The starting design was an antibody Fv directed at a Roadblock/LC7 domain-containing protein from Rhodobacterales.

Target sequence: MDITGRLHSLRETTPGCALVAFGDLSTQLVLRSSAAVQVRQEFLDQLCAQAEHGFCLQDALAGWNTPRGEGSAEVIVVTPQETRIYIRRPGAAQDTACDAILCVCDTESSARTLISPAMTLLHDLSEGA

Starting design: VH: QVQLVQSGAEVKKPGASVKVSCKASGYTFTNHNIHWVRQAPGQGLEWMGYINPNDGDTNYHQNFKDRVTMTRDTSISTAYMELSRLRSDDTAVYYCARNVHKNSSRLIFDPWGQGTTVTVSS VL: DIVMSQSPSSLSASVGDRVTITCKSSQSFLYSDGSRNYVAWYQQKPGKSPKLLIYWSHFFTSGVPDRFSGSGSGTDFTLTISSLQPEDFATYYCQQTSNPATFGQGTKLEIK

Backbone model:
């Protein structure tokens, strides 16, 4: 199953999920996505940029106090319309390509169910390289 | 492509019942609630309720609760709406519609069926 | 039930015009998780079923042109068509997305 098929499966099995995207935080580009209805590329670009900024902020706040220097693995954003969650592998703050799963859900509880399967997907993609 | 196809037009007398079918294709039928919305001639849209096709659980608007029954048959991916004790003001086009999100508390409808005209006249 | 009030009820406009349709809810709804209700917009042409255009500002049904946009929060919402085209003449409905769903009464957009 290709990455787009994996994203589709993840979205279809997650209650209240409108969008699952795969992006590169270092370039702020969404590379693949699955959405319940079409989204404009401008939104995907903004979503990926927001994810990168969110992780940068969290890493700055945590970086001096973390025993191993690990960055956080998720950013959650609650807006008036929905909850967004951005997920990366632990330790991705340092150097390498920063793959992330970017999701839009109706609620925070729905969004949090994506953490484990998104981490599995990110792990599988790194192993297939 | 995701599609909802409804049964044909019905003409009924007051006091009768009508049962409208809505056959789904192009997606996993049990993952998305099916809603029913009606539109009287020249009027706006009125939400009637939904069924969860996975377990058959239903939620009806208070105005229809004592007259409407929503069911489904998962083996043929079909939802049904039955309205009993029909009155002339039940004359309307009846639509089925899919909630765009799986099991969401936010009601957003895509796609809609083509509509079924129900005419209630003496 | 939350009442949705659309204005105007009808509107005459020419091809190329910028059109704004407004929708007001009788109350702001806050879901238990802290999120707020927002609206969906539907287009309906004569003899056809409604078609979802946009929800949550950013989610557009396939084929909806860039000239359509939605905005607003709280109780006040707008649908904007930036440069009206011949195929845009239809009736437009807003819908608040809580349970029970309720729709505005519609705005008929006609060619001038």
């Amino acid at each position: 199953m290709d990455i787009t098929g994996r994203l589709h499966s993840l979205r279809e099995t997650t209650p209240g999920c409108a969008l699952v995207a795969f992006g590169d935080l270092s370039t702020q580009l969404v590379l693949r996505s699955s959405a319940a209805v079409q989204v404009r590329q401008e939104f995907l670009d903004q979503l990926c940029a927001q994810a990168e900024h969110g992780f940068c902020l969290q890493d700055a706040l945590a970086g001096w106090n973390t025993p191993r220097g690990e960055g956080s693995a998720e950013v959650i954003v609650v807006t008036p319309q929905e909850t967004r969650i951005y997920i990366r592998r632990p330790g991705a703050a340092q150097d390498t390509a920063c793959d992330a799963i970017l999701c839009v859900c109706d609620t925070e509880s729905s969004a949090r169910t994506l953490i484990s399967p998104a981490m599995t997907l990110l792990h599988d993609l790194s192993e297939g390289a | 492509q995701v599609q909802l196809v409804q049964s044909g037009a019905e003409v009924k007398k007051p006091g009768a019942s009508v049962k409208v079918s809505c056959k789904a294709s192009g997606y996993t039928f049990t993952n998305h609630n099916i809603h029913w919305v009606r539109q009287a001639p020249g009027q706006g849209l009125e939400w009637m309720g939904y069924i969860n096709p996975n377990d058959g659980d239903t939620n009806y608007h208070q105005n229809f609760k004592d007259r409407v029954t929503m069911t489904r048959d998962t083996s043929i991916s079909t939802a049904y709406m039955e309205l009993s004790r029909l009155r002339s003001d039940d004359t309307a086009v009846y639509y089925c519609a899919r909630n765009v999100h799986k099991n969401s508390s936010r009601l957003i409808f895509d796609p809609w069926g083509q509509g079924t005209t129900v005419t209630v006249s003496s | 039930d939350i009442v949705m009030s659309q204005s105007p009820s009808s509107l005459s406009a020419s091809v190329g015009d910028r059109v704004t349709i407004t929708c007001k809810s009788s109350q702001s709804f806050l879901y238990s998780d802290g999120s707020r209700n927002y609206v969906a917009w539907y287009q309906q042409k004569p003899g056809k079923s409604p078609k979802l255009l946009i929800y949550w500002s950013h989610f557009f049904t396939s084929g909806v042109p860039d000239r359509f946009s939605g905005s607003g929060s709280g109780t006040d919402f707008t649908l904007t068509i930036s440069s009206l085209q011949p195929e845009d003449f239809a009736t437009y409905y807003c819908q608040q997305t809580s349970n029970p769903a309720t729709f505005g009464q519609g705005t008929k957009l006609e060619i001038k």

All structures and binding outcomes were computed rather than measured. Residues are numbered sequentially along each chain, not by an antibody scheme.

The Fv sat mainly on target loops. Heavy-chain CDR-H3 lay against target Thr13, Pro15, Gly16, Ala18 and Asp106, while light-chain CDR-L1 met target Pro80, Gln81 and Thr107. In CDR-L2, light-chain Phe59 occupied a hydrophobic target patch formed by Ala18, Leu19, Val37, Val39, Phe43 and Val104. From the framework, light-chain Tyr55 rested on target Val37, and light-chain Asp66 formed a salt bridge with target Arg40.

## Trial 1

The light-chain Y55F/F59R variant was predicted to perform far worse than the starting design, which remained the running best. It could not be placed reliably on the target. Putting a charged arginine into the hydrophobic patch was plausibly costly, although the loss of the tyrosine hydroxyl may also have mattered.

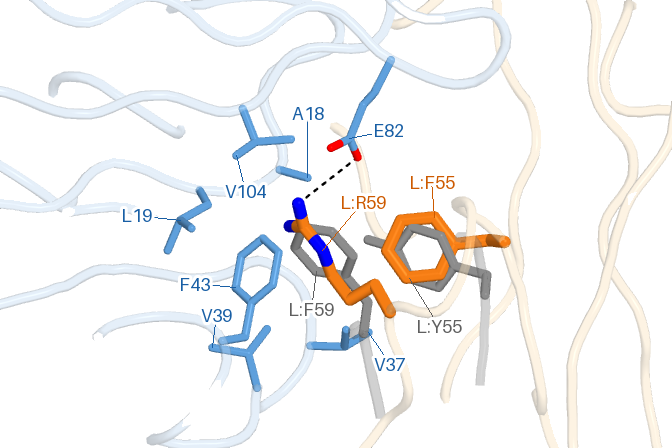
Light-chain Y55F/F59R, with old side chains in gray, new ones in orange, and target residues including Ala18, Val37 and Val39 in blue. Only one of the repeated predictions is pictured each time, with dashes for its possible hydrogen bonds; a bond that most other predictions lack is treated as absent in the text.

## Trial 2

For light-chain W56N/F59M, predicted binding strength grew. The tryptophan had lain against target Gln81, Glu82 and Asp106; the smaller asparagine hydrogen-bonded to Glu82, as light-chain His58 now did too. Methionine retained target Ala18, Val37 and Val39 but lost the rest of the patch. Better polar pairing may have outweighed that loss, and both edits were carried forward.

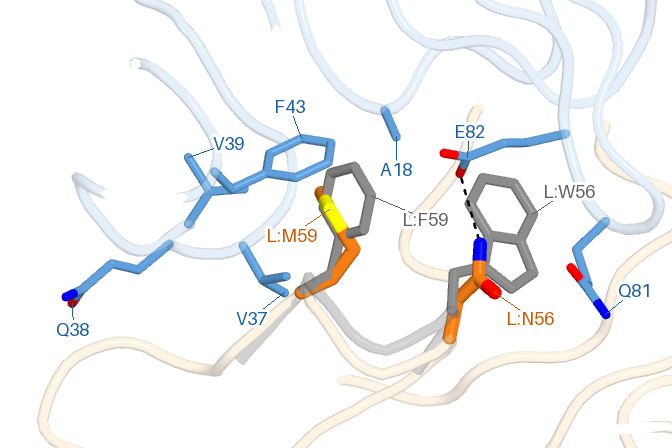
Light-chain W56N/F59M near target Val37, Val39, Gln81 and Glu82.

## Trial 3

Light-chain M59F/T61G brought an improvement in computed affinity over the running best. Phenylalanine kept the methionine's contacts and reached target Val104 again. Threonine had only grazed target Val37 and Gln38, whereas glycine hydrogen-bonded to Gln38 through its backbone. Fuller packing, a closer backbone approach or both could explain the gain. Both edits entered the running best.

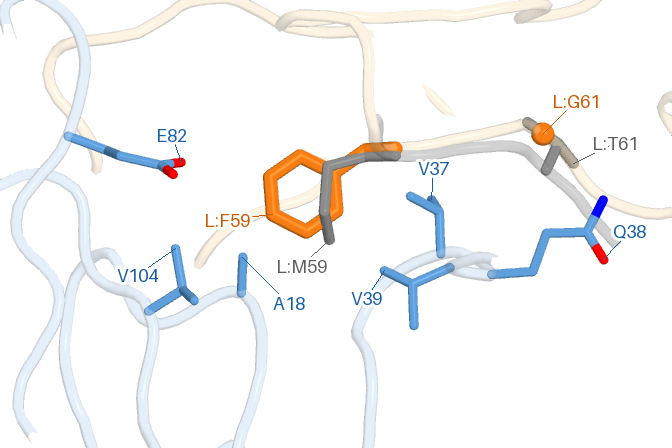
Light-chain M59F/T61G with target Val37, Gln38, Val39 and Val104.

## Trial 4

Placed in the running best, light-chain N56S/H58L shifted modelled binding very unfavorably and was not kept. Serine scarcely reached target Gln81, against which the asparagine had packed. Leucine preserved the histidine's contact with target Phe43 but could not hydrogen-bond to target Glu82, suggesting that hydrophobic contact alone was insufficient here.

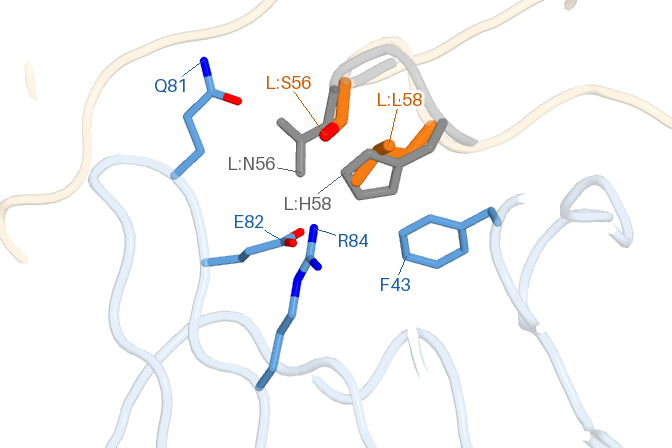
Light-chain N56S/H58L beside target Phe43, Gln81, Glu82 and Arg84.

## Trial 5

Heavy-chain R106I with light-chain H58M was expected to weaken binding greatly, and the pair was dropped. The arginine had hydrogen-bonded to the backbone of target Asp106, and the histidine to target Glu82. Neither nonpolar replacement could donate such a bond, but no dependable binding arrangement emerged in which to examine them.

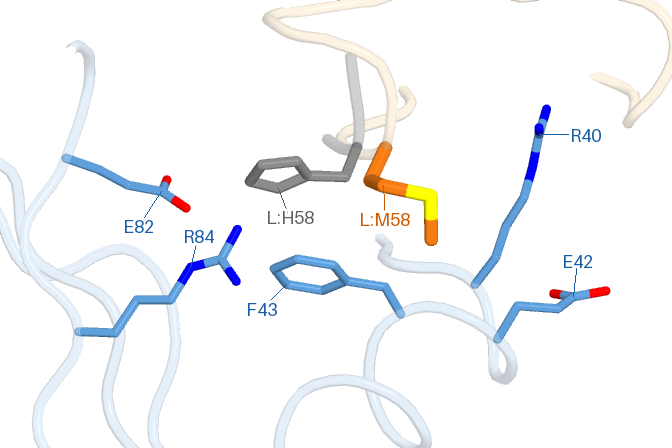
Light-chain H58M, laid onto the earlier design's pose, near target Phe43, Glu82 and Arg84.

## Trial 6

The heavy-chain S104R variant performed worse than the running best in the prediction and was set aside. Serine's hydrogen bond to target Asp106 gave way to arginine packing against target Gly16. Heavy-chain His101 lost target Ala18, and heavy-chain Lys102 lost its backbone bond with Gly16. The added bulk probably displaced the loop, at a cost that a new salt bridge from heavy-chain Arg106 to target Asp106 did not offset.

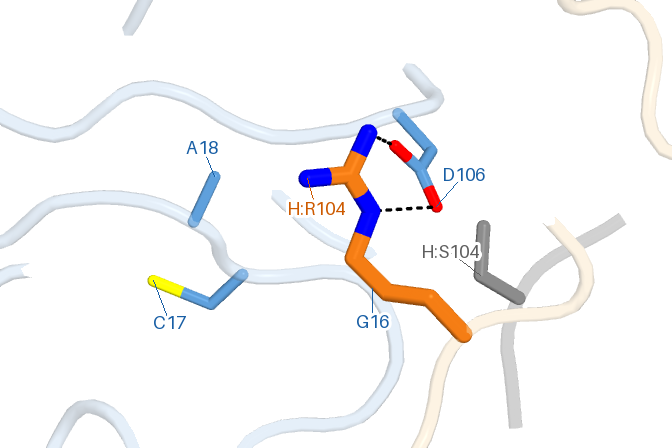
Heavy-chain S104R with target Gly16, Cys17, Ala18 and Asp106.

## Trial 7

For heavy-chain V100R/K102G, computed binding strength shrank sharply, and neither edit was retained. Arginine packed against target Val37, which valine had only brushed, and heavy-chain His101 gained a hydrogen bond to target Asp106. Glycine, however, lost the lysine's bonds to the backbone of target Thr13 and Gly16. A more flexible, less anchored loop was a plausible cause, though the arginine could have contributed.

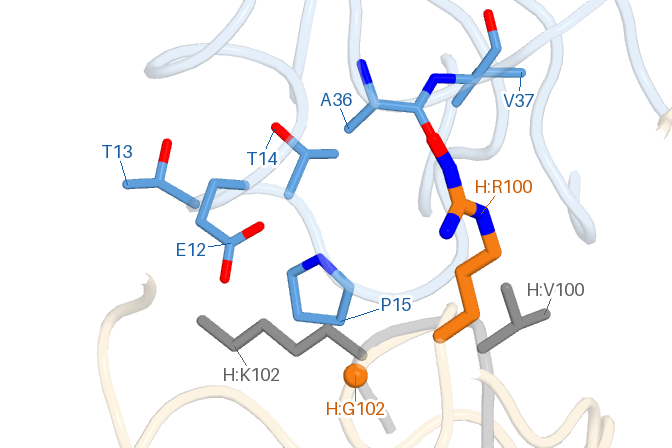
Heavy-chain V100R/K102G near target Thr13, Pro15, Ala36 and Val37.

## Trial 8

Light-chain Y55D/H58N gave a steep decline in predicted affinity and was discarded. The original rings had contacted target Val37, Phe43 and Glu82, while the variant's placement was too uncertain to assign contacts. Both replacements were smaller, and aspartate would presumably be a poor neighbor for the nonpolar Val37.

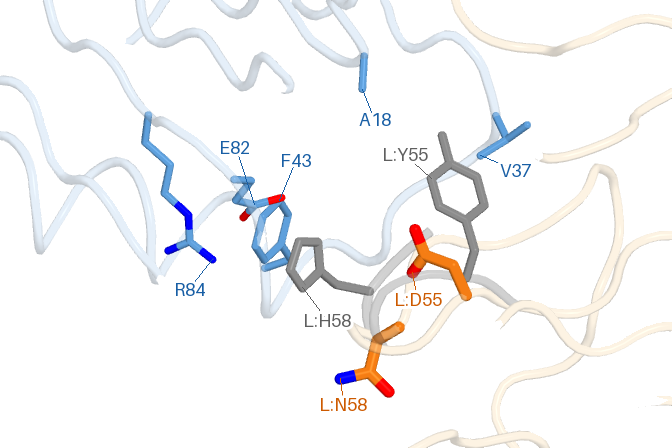
Light-chain Y55D/H58N, laid onto the earlier design's pose, with target Val37, Phe43 and Glu82.

## Trial 9

Heavy-chain S104G with light-chain R36T left modelled binding where it was, and the running best stood. Glycine gave up the serine's hydrogen bond to target Asp106. Threonine kept the arginine's backbone bond with target Pro80 and exchanged packing there for hydrogen bonds to the Pro80 backbone and target Gln81. Either the changes offset each other or neither mattered much.

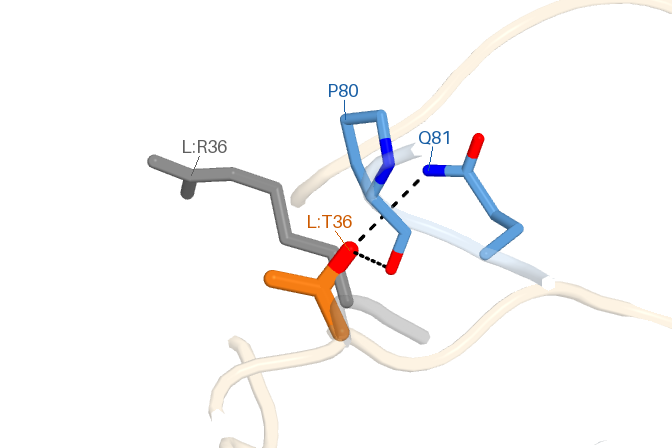
Light-chain R36T beside target Pro80 and Gln81.

## Trial 10

Heavy-chain D110N with light-chain D33Y was expected to weaken binding and was not adopted. Heavy-chain residue 110 stayed at the fringe of target Val37. The light-chain tyrosine lost the aspartate's contact with target Thr107, and heavy-chain Arg106 lost its bond to the target Asp106 backbone. This edge of the interface may have loosened, but the two edits were not tested separately.

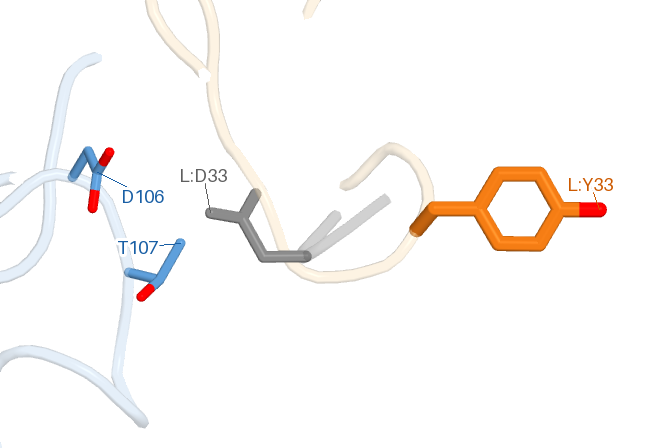
Light-chain D33Y near target Asp106 and Thr107.

## Trial 11

The heavy-chain R106T variant was predicted to perform on par with the running best, which it did not replace. The shorter threonine lost the arginine's packing and hydrogen bond at target Asp106, while light-chain Arg36 gained a bond to the backbone of target Thr79. The heavy-chain arginine thus seemed dispensable, pointing to light-chain H58M as the likelier liability in trial 5.

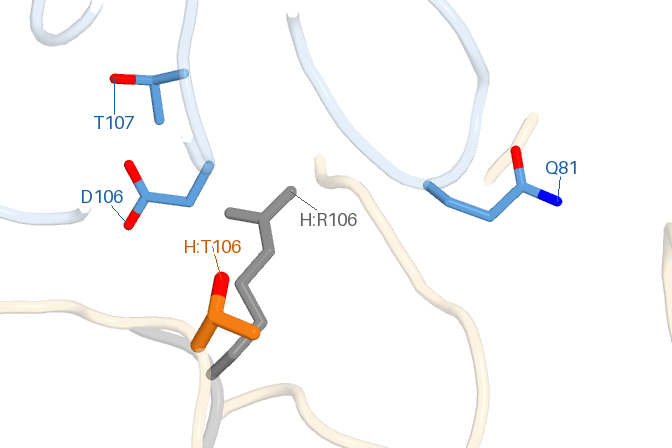
Heavy-chain R106T with target Gln81, Asp106 and Thr107.

## Trial 12

For light-chain S35N/G61R, predicted binding strength fell markedly, and the pair was dropped. Serine had only skimmed target Pro80 and Asp106, and asparagine made no lasting contact. Arginine lost the glycine's backbone bond to target Gln38 and hardly touched target Val37. That lost bond seemed the more probable cause, perhaps because a large side chain hindered close approach.

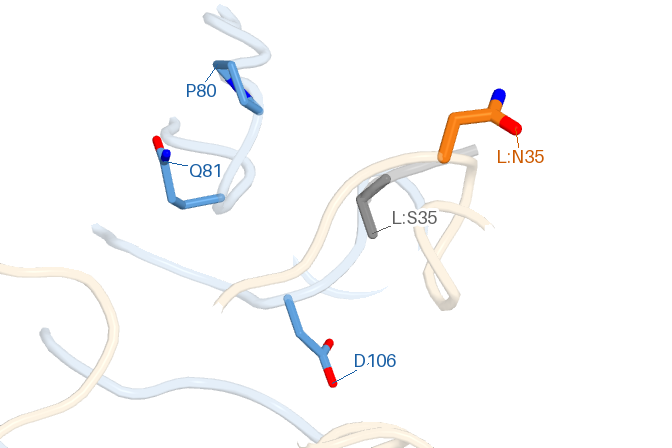
Light-chain S35N near target Pro80, Gln81 and Asp106.

## Trial 13

Heavy-chain N31R with light-chain R36Y produced no real departure in computed affinity, so the running best was unchanged. Heavy-chain residue 31 remained marginal, near target Glu12. The light-chain tyrosine reproduced the arginine's packing and backbone bond with target Pro80, consistent with a contact largely indifferent to side chain. A new salt bridge between heavy-chain Arg106 and target Asp106 brought no evident benefit.

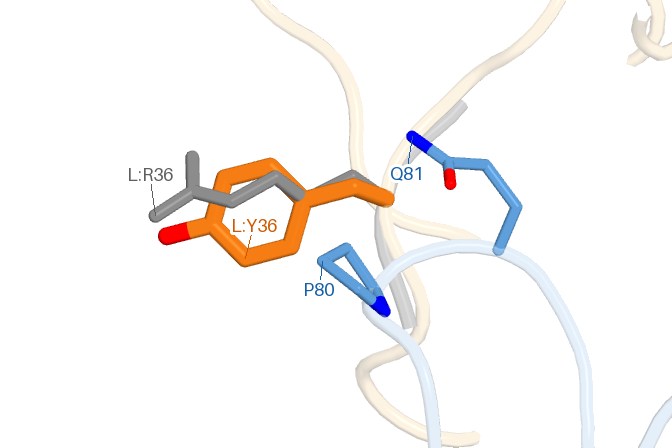
Light-chain R36Y beside target Pro80 and Gln81.

## Trial 14

Placed in the running best, heavy-chain K102F shifted predicted binding favorably and was carried forward. Lysine's hydrogen bond to the target Thr13 backbone was lost, but phenylalanine lay across target Glu12, Thr13, Thr14 and Pro15 and kept the backbone bond with Gly16. A broad ring apparently suited this helix-to-loop junction better than a flexible, charged chain.

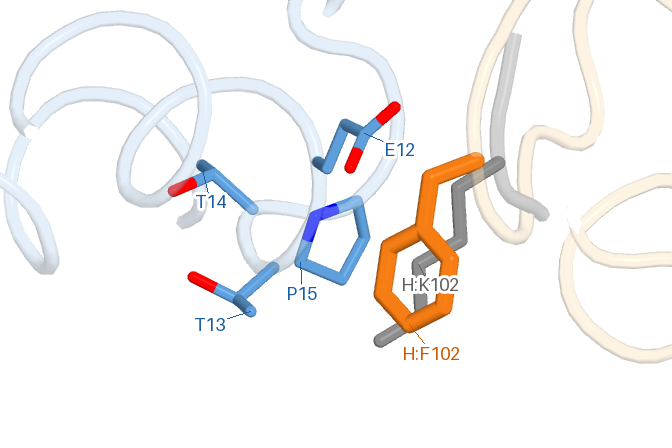
Heavy-chain K102F with target Glu12, Thr13, Thr14 and Pro15.

## Trial 15

Heavy-chain F102H with light-chain G61S was expected to weaken binding and was not kept. Histidine preserved the phenylalanine's contacts, but serine lost the glycine's bond to target Gln38. Light-chain Asn56 and Phe59 also lost target Gln81 and Leu19, respectively. These losses implicated the serine, without excluding a cost from the more polar ring.

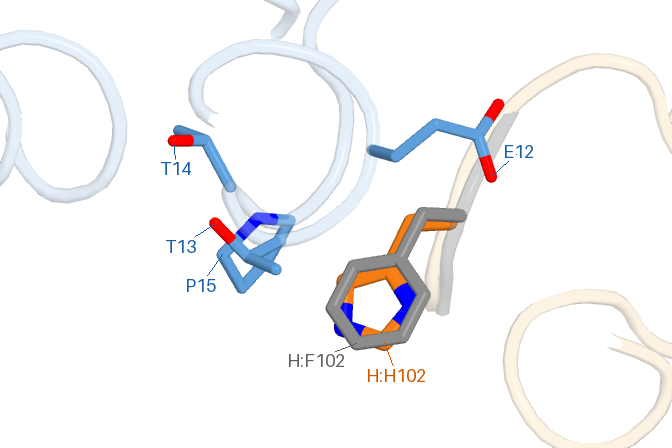
Heavy-chain F102H with target Glu12, Thr13, Thr14 and Pro15.

## Trial 16

The light-chain Y55Q variant performed worse than the running best in the model and was set aside. Tyrosine had rested on target Val37, whereas glutamine only grazed it and target Ala18. Light-chain Asn56 also lost its bond to the target Gln81 backbone. Despite some new heavy-chain contacts, the aromatic framework residue appeared to seat the binder better.

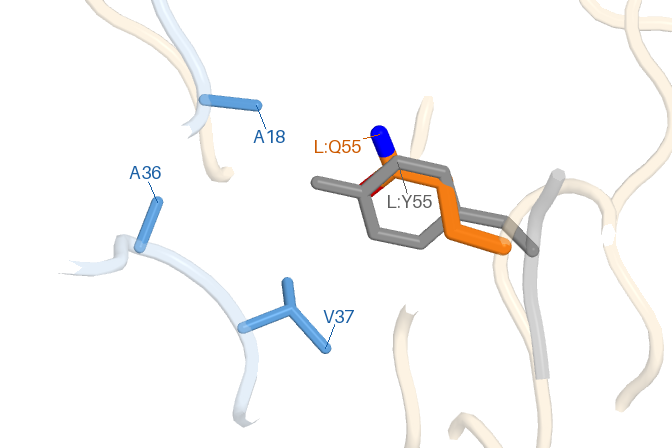
Light-chain Y55Q near target Ala18, Ala36 and Val37.

## Trial 17

For heavy-chain H101V, predicted binding strength held steady, and the running best was retained. Valine kept the histidine's contacts with target Gly16 and Ala18 and added Cys17, while contacts elsewhere were both gained and lost. The position seemed to call for packing more than for histidine's polar chemistry.

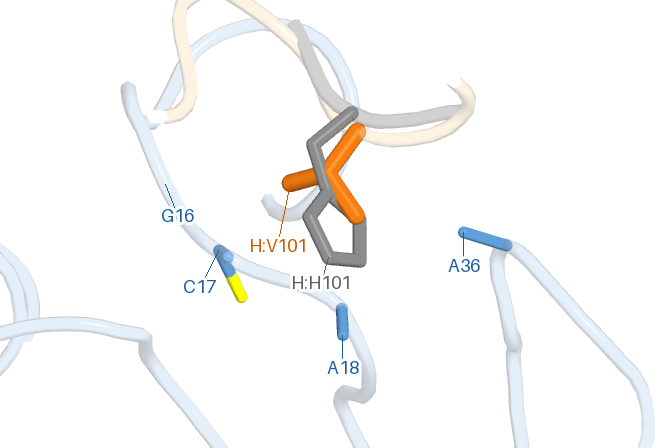
Heavy-chain H101V with target Gly16, Cys17, Ala18 and Ala36.

## Final design and target preferences

The overall best design came from trial 14 and differed from the start by light-chain W56N/T61G and heavy-chain K102F. Its predicted binding was far better than that of the starting design, and its interface was modelled with confidence.

Final design: VH: QVQLVQSGAEVKKPGASVKVSCKASGYTFTNHNIHWVRQAPGQGLEWMGYINPNDGDTNYHQNFKDRVTMTRDTSISTAYMELSRLRSDDTAVYYCARNVHFNSSRLIFDPWGQGTTVTVSS VL: DIVMSQSPSSLSASVGDRVTITCKSSQSFLYSDGSRNYVAWYQQKPGKSPKLLIYNSHFFGSGVPDRFSGSGSGTDFTLTISSLQPEDFATYYCQQTSNPATFGQGTKLEIK

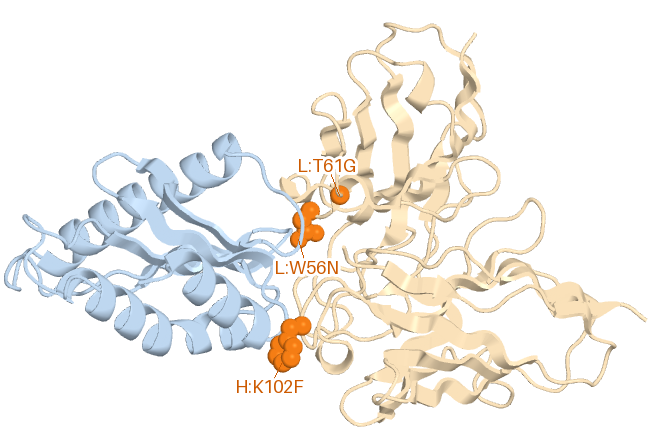
The final complex, with the target in pale blue, the binder in pale orange and side chains that differ from the start as orange spheres.

The predictions favored an interface built around CDR-L2 and its flanking framework. On the light chain, this meant Phe59 in the hydrophobic patch, Tyr55 against target Val37, a compact, polar Asn56 at target Gln81, and His58 both touching target Phe43 and bonding to target Glu82. Light-chain Phe60 and Gly61 held target Gln38 through their backbones, and light-chain Asp66 paired with target Arg40. On the heavy chain, the predictions favored phenylalanine at 102, over target Glu12 to Pro15, and a small residue at 104. Heavy-chain 101 tolerated valine, heavy-chain 106 threonine, and light-chain 36 threonine or tyrosine.

They disfavored arginine at heavy-chain 104 and glutamine at light-chain 55. On evidence from paired edits only, they also disfavored replacing light-chain His58, putting a positive charge at light-chain 59, adding a side chain at light-chain 61, or removing the one at heavy-chain 102.